# Substitutions in a helical minibinder against a teleost galectin

Target, a galectin from Teleostei (possibly a single domain): VFFAIRGAQYIYTILVNGPLPYDLPLHAGIMPRLLITIVGEPVPGGNRFHVDFVREHDVVFHFNPRFHENTIVRNTQLGGCWGPEEREGGFPFVQGRQFELKILVETDGFKVAMDGVHLLEFEHRTGGMEDVTRLHIEGDLILFSAAPSMI

Starting minibinder, 71 residues: SEEMDEIMKRNFKRMSRRNRRLVMKLIERELRIVREEMAEGEKHTEEEKEELREDERQLKKYKRMLLPYLQ

In silico complex, binder last:
């Protein structure tokens, strides 16, 4: 459940949750019907943050909002090499405004929604979903929670 | 509580300098918002006014508690 947090409770939450970067273990890897719910707030004056689904040293899905480019950059990194960037679509993030981001793993790729509204899809470029055992979050973001669930 | 204060200080000190500065800016922003809301007191019940006063007090405590570690 998404809540707007203000005042002293907001600051308390930031101080208790600790600093970024944050790694969420996904011990069984990813699979269809896995939902990742992320609640955060882009920092005032910040530029970019990213959410990475990670397999060992590879980033199978890099989700990277960039305020100065007004673009969400999506990509895959294999063996240290980035593939072609996907940049199409809108940019609903606002610095200083809390959001709820939902990333649903599907058989064919990832489906992303923000605040209950569909945002984009990213097709799987690799196999080996069971080996994607870590979600990494970093950048100009205040992270309130990141939680896996099954739908 | 005193235990939670120590946890908050520890976590703050472990942040990057950039993030420590950001947290202080956020405290100042929340203080401004609370104070602006308090200035419109005619729109609030006594219970809401007390909540705003408590909020301001806690934010001021956080600012005072963390300022020594801002460097």
């Amino acid at each position: 459940v998404f809540f707007a947090i203000r005042g002293a409770q907001y600051i308390y939450t930031i101080l208790v949750n600790g600093p970024l970067p944050y790694d969420l273990p996904l011990h069984a890897g990813i699979m269809p019907r896995l939902l990742i719910t992320i609640v955060g707030e882009p920092v005032p004056g910040g530029n970019r943050f990213h959410v990475d689904f990670v397999r060992e040293h590879d980033v199978v899905f890099h989700f990277n909002p960039r305020f100065h480019e007004n673009t969400i950059v999506r990509n895959t990194q294999l063996g240290g090499c980035w593939g072609p960037e996907e940049r199409e679509g809108g940019f609903p993030f606002v610095q200083g405004r809390q959001f709820e981001l939902k990333i649903l793993v599907e058989t064919d790729g990832f489906k992303v929604a923000m605040d209950g509204v569909h945002l984009l899809e990213f097709e799987h470029r690799t196999g080996g979903m069971e080996d994607v055992t870590r979600l990494h979050i970093e950048g100009d973001l205040i992270l309130f929670s990141a939680a896996p669930s099954m739908i | 509580s005193e235990e939670m204060d120590e946890i908050m200080k520890r976590n703050f000190k472990r942040m990057s300098r950039r993030n420590r500065r950001l947290v202080m800016k956020l405290i100042e922003r929340e203080l401004r918002i609370v104070r602006e809301e308090m200035a419109e007191g005619e729109k609030h019940t006594e219970e809401e006014k007390e909540e705003l006063r408590e909020d301001e007090r806690q934010l001021k405590k956080y600012k005072r508690m963390l300022l020594p570690y801002l460097q």

The target site comprised a largely hydrophobic helical stretch from Ala8 to Val16, its flanking loops, and nearby residues including Val43 and Asp140. All three binder helices contacted it. Structures and binding outcomes alike were computed, and none were measured.

## V23L and E30G

Substituting V23L and E30G in the starting design was predicted to destabilize the complex. Binder Val23 had only grazed target Ile14 and Leu15, whereas Glu30 had formed a salt bridge with Arg6 and hydrogen-bonded to the Gly7 backbone. Glycine can do neither and favors helices poorly, which may explain why this discarded mutant had no reliable pose.

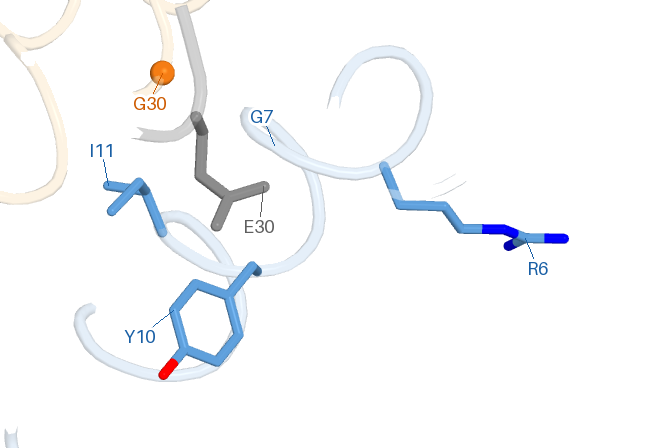
E30G, with the old side chain in gray, the new in orange, and target Arg6, Gly7, Tyr10 and Ile11 in blue. In every panel, a dashed line is a polar contact in that particular model; the description keeps to bonds found in a majority of the models.

## N11Q and I27A

With N11Q and I27A, the modelled interface improved, and both were kept. In helix 1, the longer Gln11 lost asparagine's hydrogen bond to the target Val16 backbone but retained the one to Leu15 and also packed against that residue. Ala27 in helix 2 still touched target Ile11. Neither substitution could be credited alone.

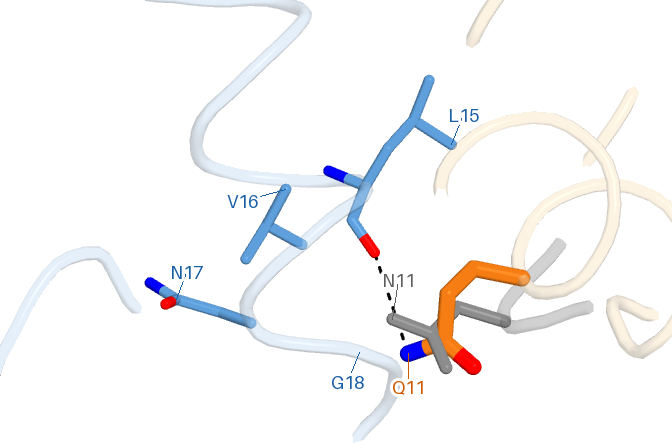
N11Q beside target Leu15, Val16, Asn17 and Gly18.

## N19Y and E51M

Predicted affinity rose sharply with N19Y and E51M, which were carried forward. Binder Asn19 had made no stable contact, but Tyr19 lay against target Ile14 and Pro19, nonpolar partners well suited to an aromatic ring. Position 51 made no lasting contact before or after, suggesting that the tyrosine mattered more.

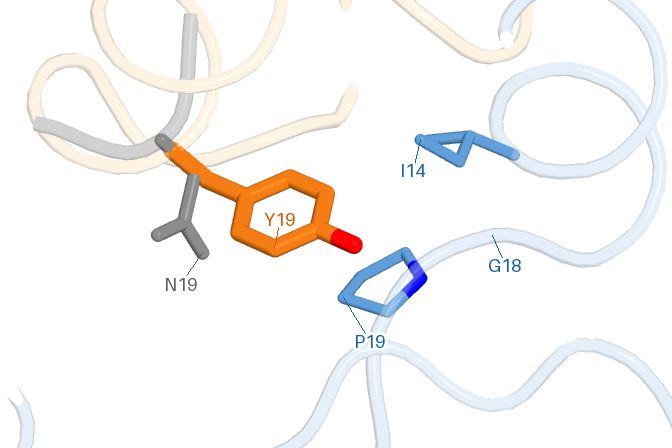
N19Y with target Ile14, Gly18 and Pro19.

## Q11M and E30L

The pair Q11M and E30L was computed to be highly unfavorable and was dropped. No trustworthy pose emerged. Nonpolar side chains could replace neither Gln11's hydrogen bond, by then to the target Val16 backbone, nor Glu30's bonds to Arg6 and Gly7.

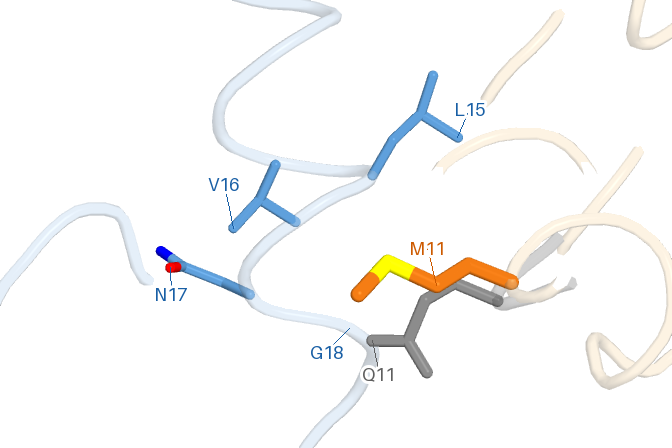
Q11M overlaid on the earlier pose, near target Leu15 to Gly18.

## L59Y

L59Y alone was predicted to be very harmful and was rejected. Leu59 in helix 3 had nestled against target Gly7, Ala8 and Ile11. Small residues such as glycine and alanine let a helix approach closely, probably leaving too little room for a ring, although the mutant could not be placed reliably.

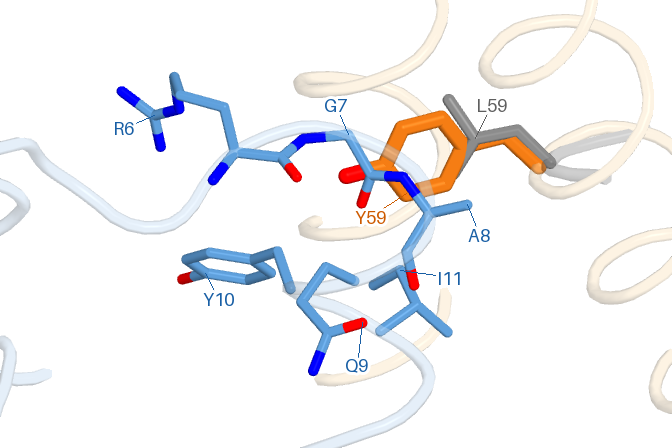
L59Y overlaid on the earlier pose, facing target Arg6 to Ile11.

## D55K

D55K was predicted to destabilize the complex severely and was not kept. Binder Asp55 had touched target Gly7 and hydrogen-bonded to the Ala8 backbone at the start of the target helix, where exposed amides favor an acceptor. Lysine, which gave no dependable pose, cannot accept that bond and may also have been repelled by Arg6.

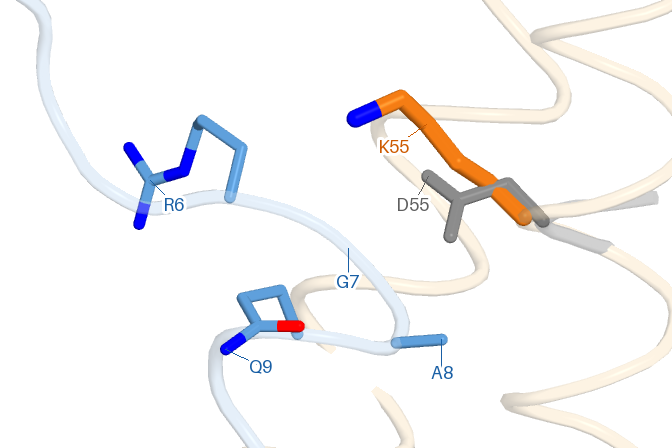
D55K overlaid on the earlier pose, near target Arg6 to Gln9.

## M4K, E30H and D55S

The modelled interface deteriorated greatly with M4K, E30H and D55S, so all were discarded. Binder Lys4 only brushed target Tyr12, against which methionine had packed. His30 touched Phe3, Gly7 and Ile11 without the Arg6 salt bridge, and Ser55 bonded to the backbone of Ile5 instead of Ala8. The new contacts apparently did not compensate for the lost acids.

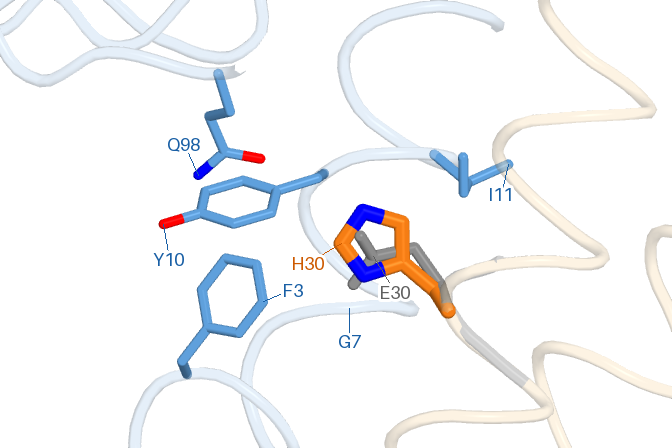
E30H near target Phe3, Gly7, Tyr10 and Ile11, with the old binder overlaid on the new pose.

## E30R and D55I

Predicted affinity fell steeply with E30R and D55I, and the mutant, which lacked a reliable pose, was set aside. Binder Arg30 would bring a like charge toward target Arg6, while the Ile55 side chain could not hydrogen-bond to Ala8.

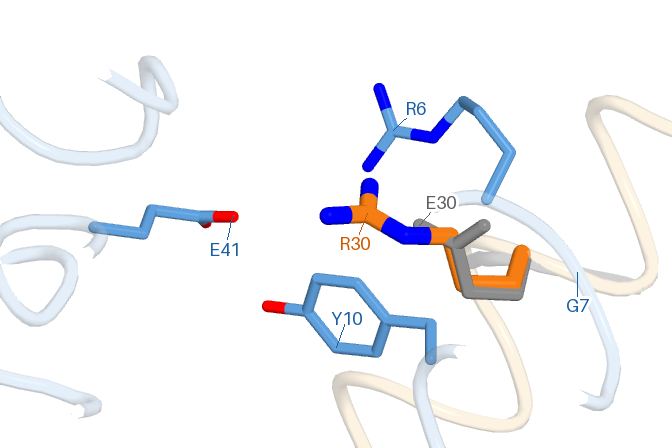
E30R overlaid on the earlier pose, near target Arg6, Gly7, Tyr10 and Glu41.

## M4R and Y19L

Together, M4R and Y19L were computed to be strongly unfavorable, and neither was retained. Binder Arg4 still packed on target Tyr12, but Leu19 lost Ile14 and scarcely reached Pro19. This suggested that position 19 needed more than hydrophobicity, though the arginine may have contributed.

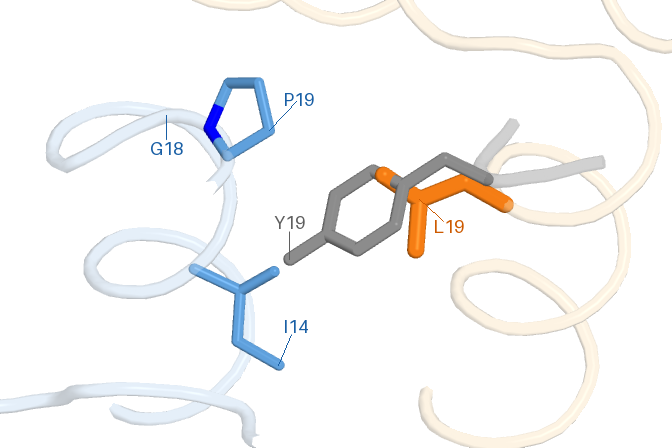
Y19L with target Ile14, Gly18 and Pro19.

## M4E, K25R and A27I

The combination of M4E, K25R and A27I was predicted to be helpful and became the best design so far. Binder Glu4 kept the contact with target Tyr12, the restored Ile27 offered Ile11 a larger nonpolar surface, and position 25 still had no steady partner. Elsewhere, binder Ser16 gained a backbone hydrogen bond with Leu20 and Arg18 a salt bridge with Asp140, while Arg29 lost its bonds to Tyr10 and Glu41. No substitution was isolated as the cause.

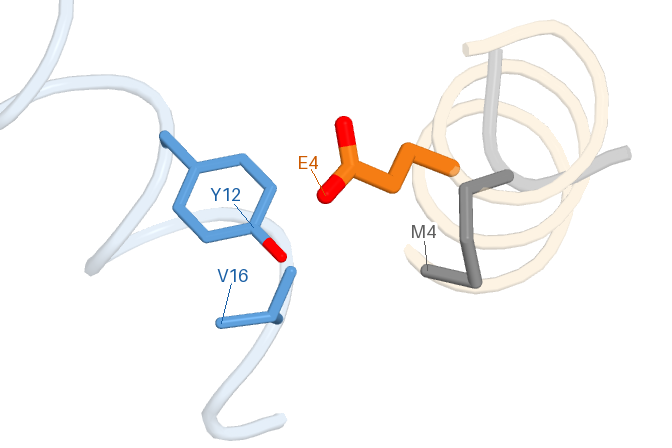
M4E beside target Tyr12 and Val16.

## I27P

With I27P, the modelled interface deteriorated sharply, and isoleucine was retained. Binder Pro27 still touched target Ile11, but Ser16 and Tyr19 lost their contacts with Leu20, and Tyr19 its hydrogen bond to the Leu141 backbone. Proline lacks an amide hydrogen and probably distorted helix 2.

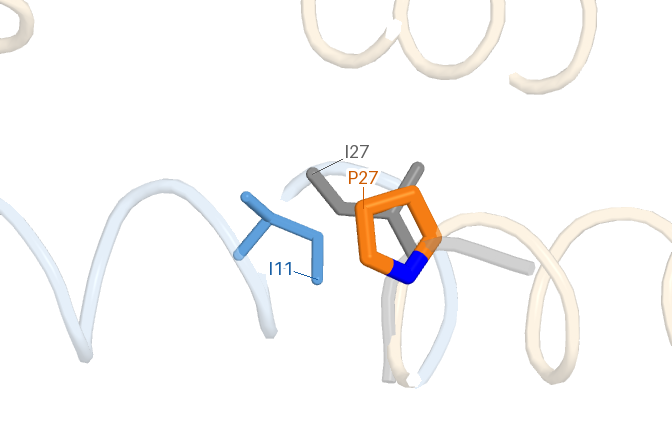
I27P beside target Ile11, with the old binder overlaid on the new pose.

## Q11N and F12V

Predicted affinity fell with Q11N and F12V, which were dropped. Binder Asn11 bonded to the backbone of target Leu15 and Val16 but gave up glutamine's packing on Leu15 and Pro19. Val12 hardly reached Leu15, which phenylalanine had contacted, and the Leu20 and Leu141 contacts also disappeared. Both side chains may have been too short.

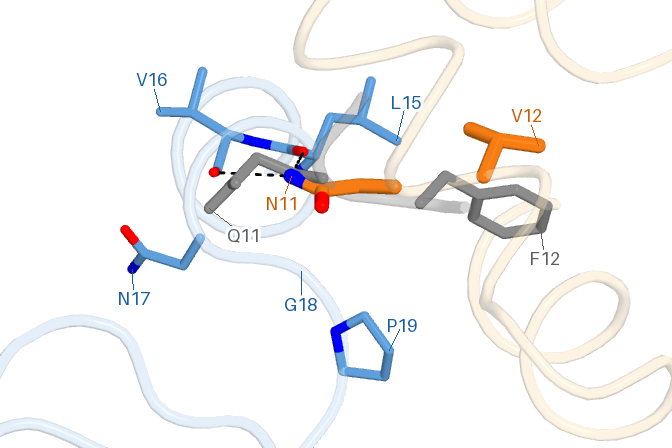
Q11N and F12V along target Leu15 to Pro19.

## M8K and L59W

M8K with L59W was predicted to destabilize the complex greatly, and neither was carried forward. Binder Met8 had rested against target Tyr12 and Leu15, a largely nonpolar patch ill suited to a charged lysine. Tryptophan at 59, like tyrosine before it, was probably too bulky for the space beside target Gly7, Ala8 and Ile11. The mutant had no credible pose, and the two effects could not be separated.

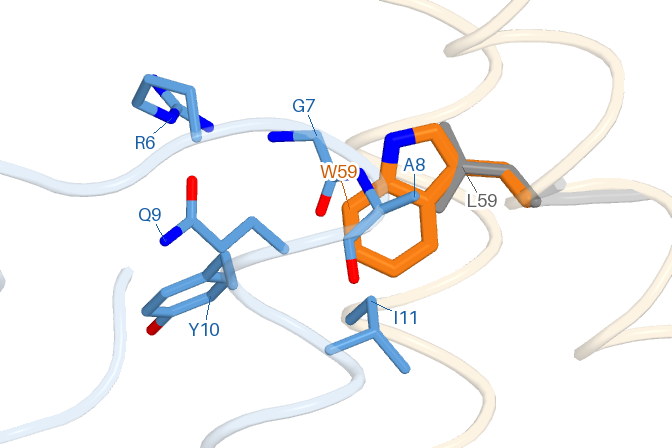
L59W overlaid on the earlier pose, facing target Arg6 to Ile11.

## F12I

F12I was predicted to stabilize the complex, giving a new best design so far. Binder Ile12 packed on target Leu15 as phenylalanine had, while Gln11 gained a hydrogen bond to the Asn17 backbone, Val23 reached Ile14 and Tyr62 reached Tyr12. Although Leu66 left Leu15, the more compact side chain may have let the helices seat better.

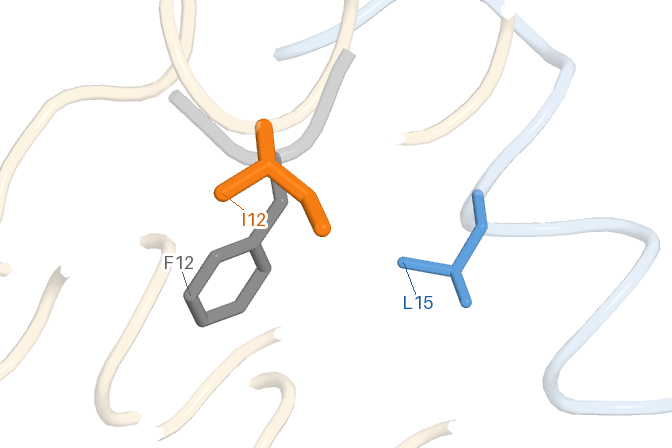
F12I against target Leu15.

## E4V, L22H and R29D

Introducing E4V, L22H and R29D was predicted to be very harmful, and none was kept. Binder Val4 touched target Tyr12 without glutamate's hydrogen bond. His22 packed on Pro44 and Ile142 instead of Val43 and Asp140, and Asp29 lost arginine's contact with Pro44. The whole pose shifted, obscuring individual effects.

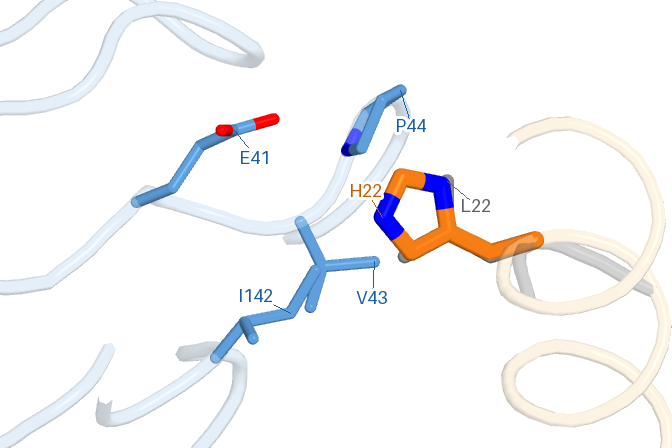
L22H near target Glu41, Val43, Pro44 and Ile142, with the old binder overlaid on the new pose.

## Q11N and R29E

Q11N with R29E was computed to be highly unfavorable and was rejected. Binder Asn11 bonded to the backbone of target Leu15, Val16 and Asn17 but no longer packed on Leu15. Glu29 removed the like-charge pairing with Arg6, yet lost Pro44 and found no partner. These contacts did not explain so large a decline.

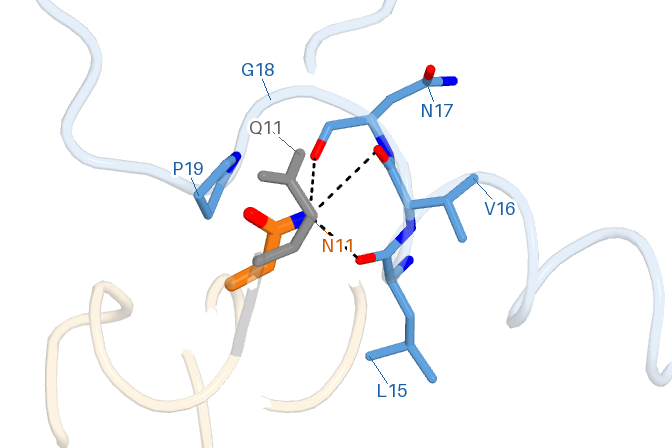
Q11N along target Leu15 to Pro19.

## The final design and what the target favors

The F12I mutant was the best overall, with a confident modelled interface and far higher predicted affinity than the start. It carried M4E, N11Q, F12I, N19Y, K25R and E51M.

Final sequence: SEEEDEIMKRQIKRMSRRYRRLVMRLIERELRIVREEMAEGEKHTEEEKEMLREDERQLKKYKRMLLPYLQ

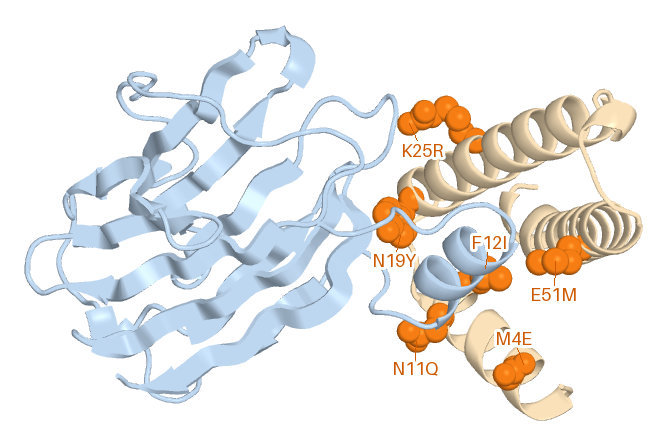
The final complex, with the target in pale blue, the binder in pale orange and side chains differing from the start as orange spheres.

The predictions favored acids at binder positions 30 and 55, facing target Arg6 and the Gly7 and Ala8 backbone, although only Asp55 was tested alone. They favored leucine at 59, isoleucine at 12 against Leu15, and Ile27 and Tyr62 around target Ile11. Along the loop after the target helix, they favored Gln11 and Tyr19, which both packed and hydrogen-bonded to backbone.

The predictions argued against large aromatics at 59, lysine at 55 and proline within helix 2. Less certainly, since other substitutions accompanied them, they disfavored replacing Glu30, shortening residues 11 or 19, and placing acids at 29.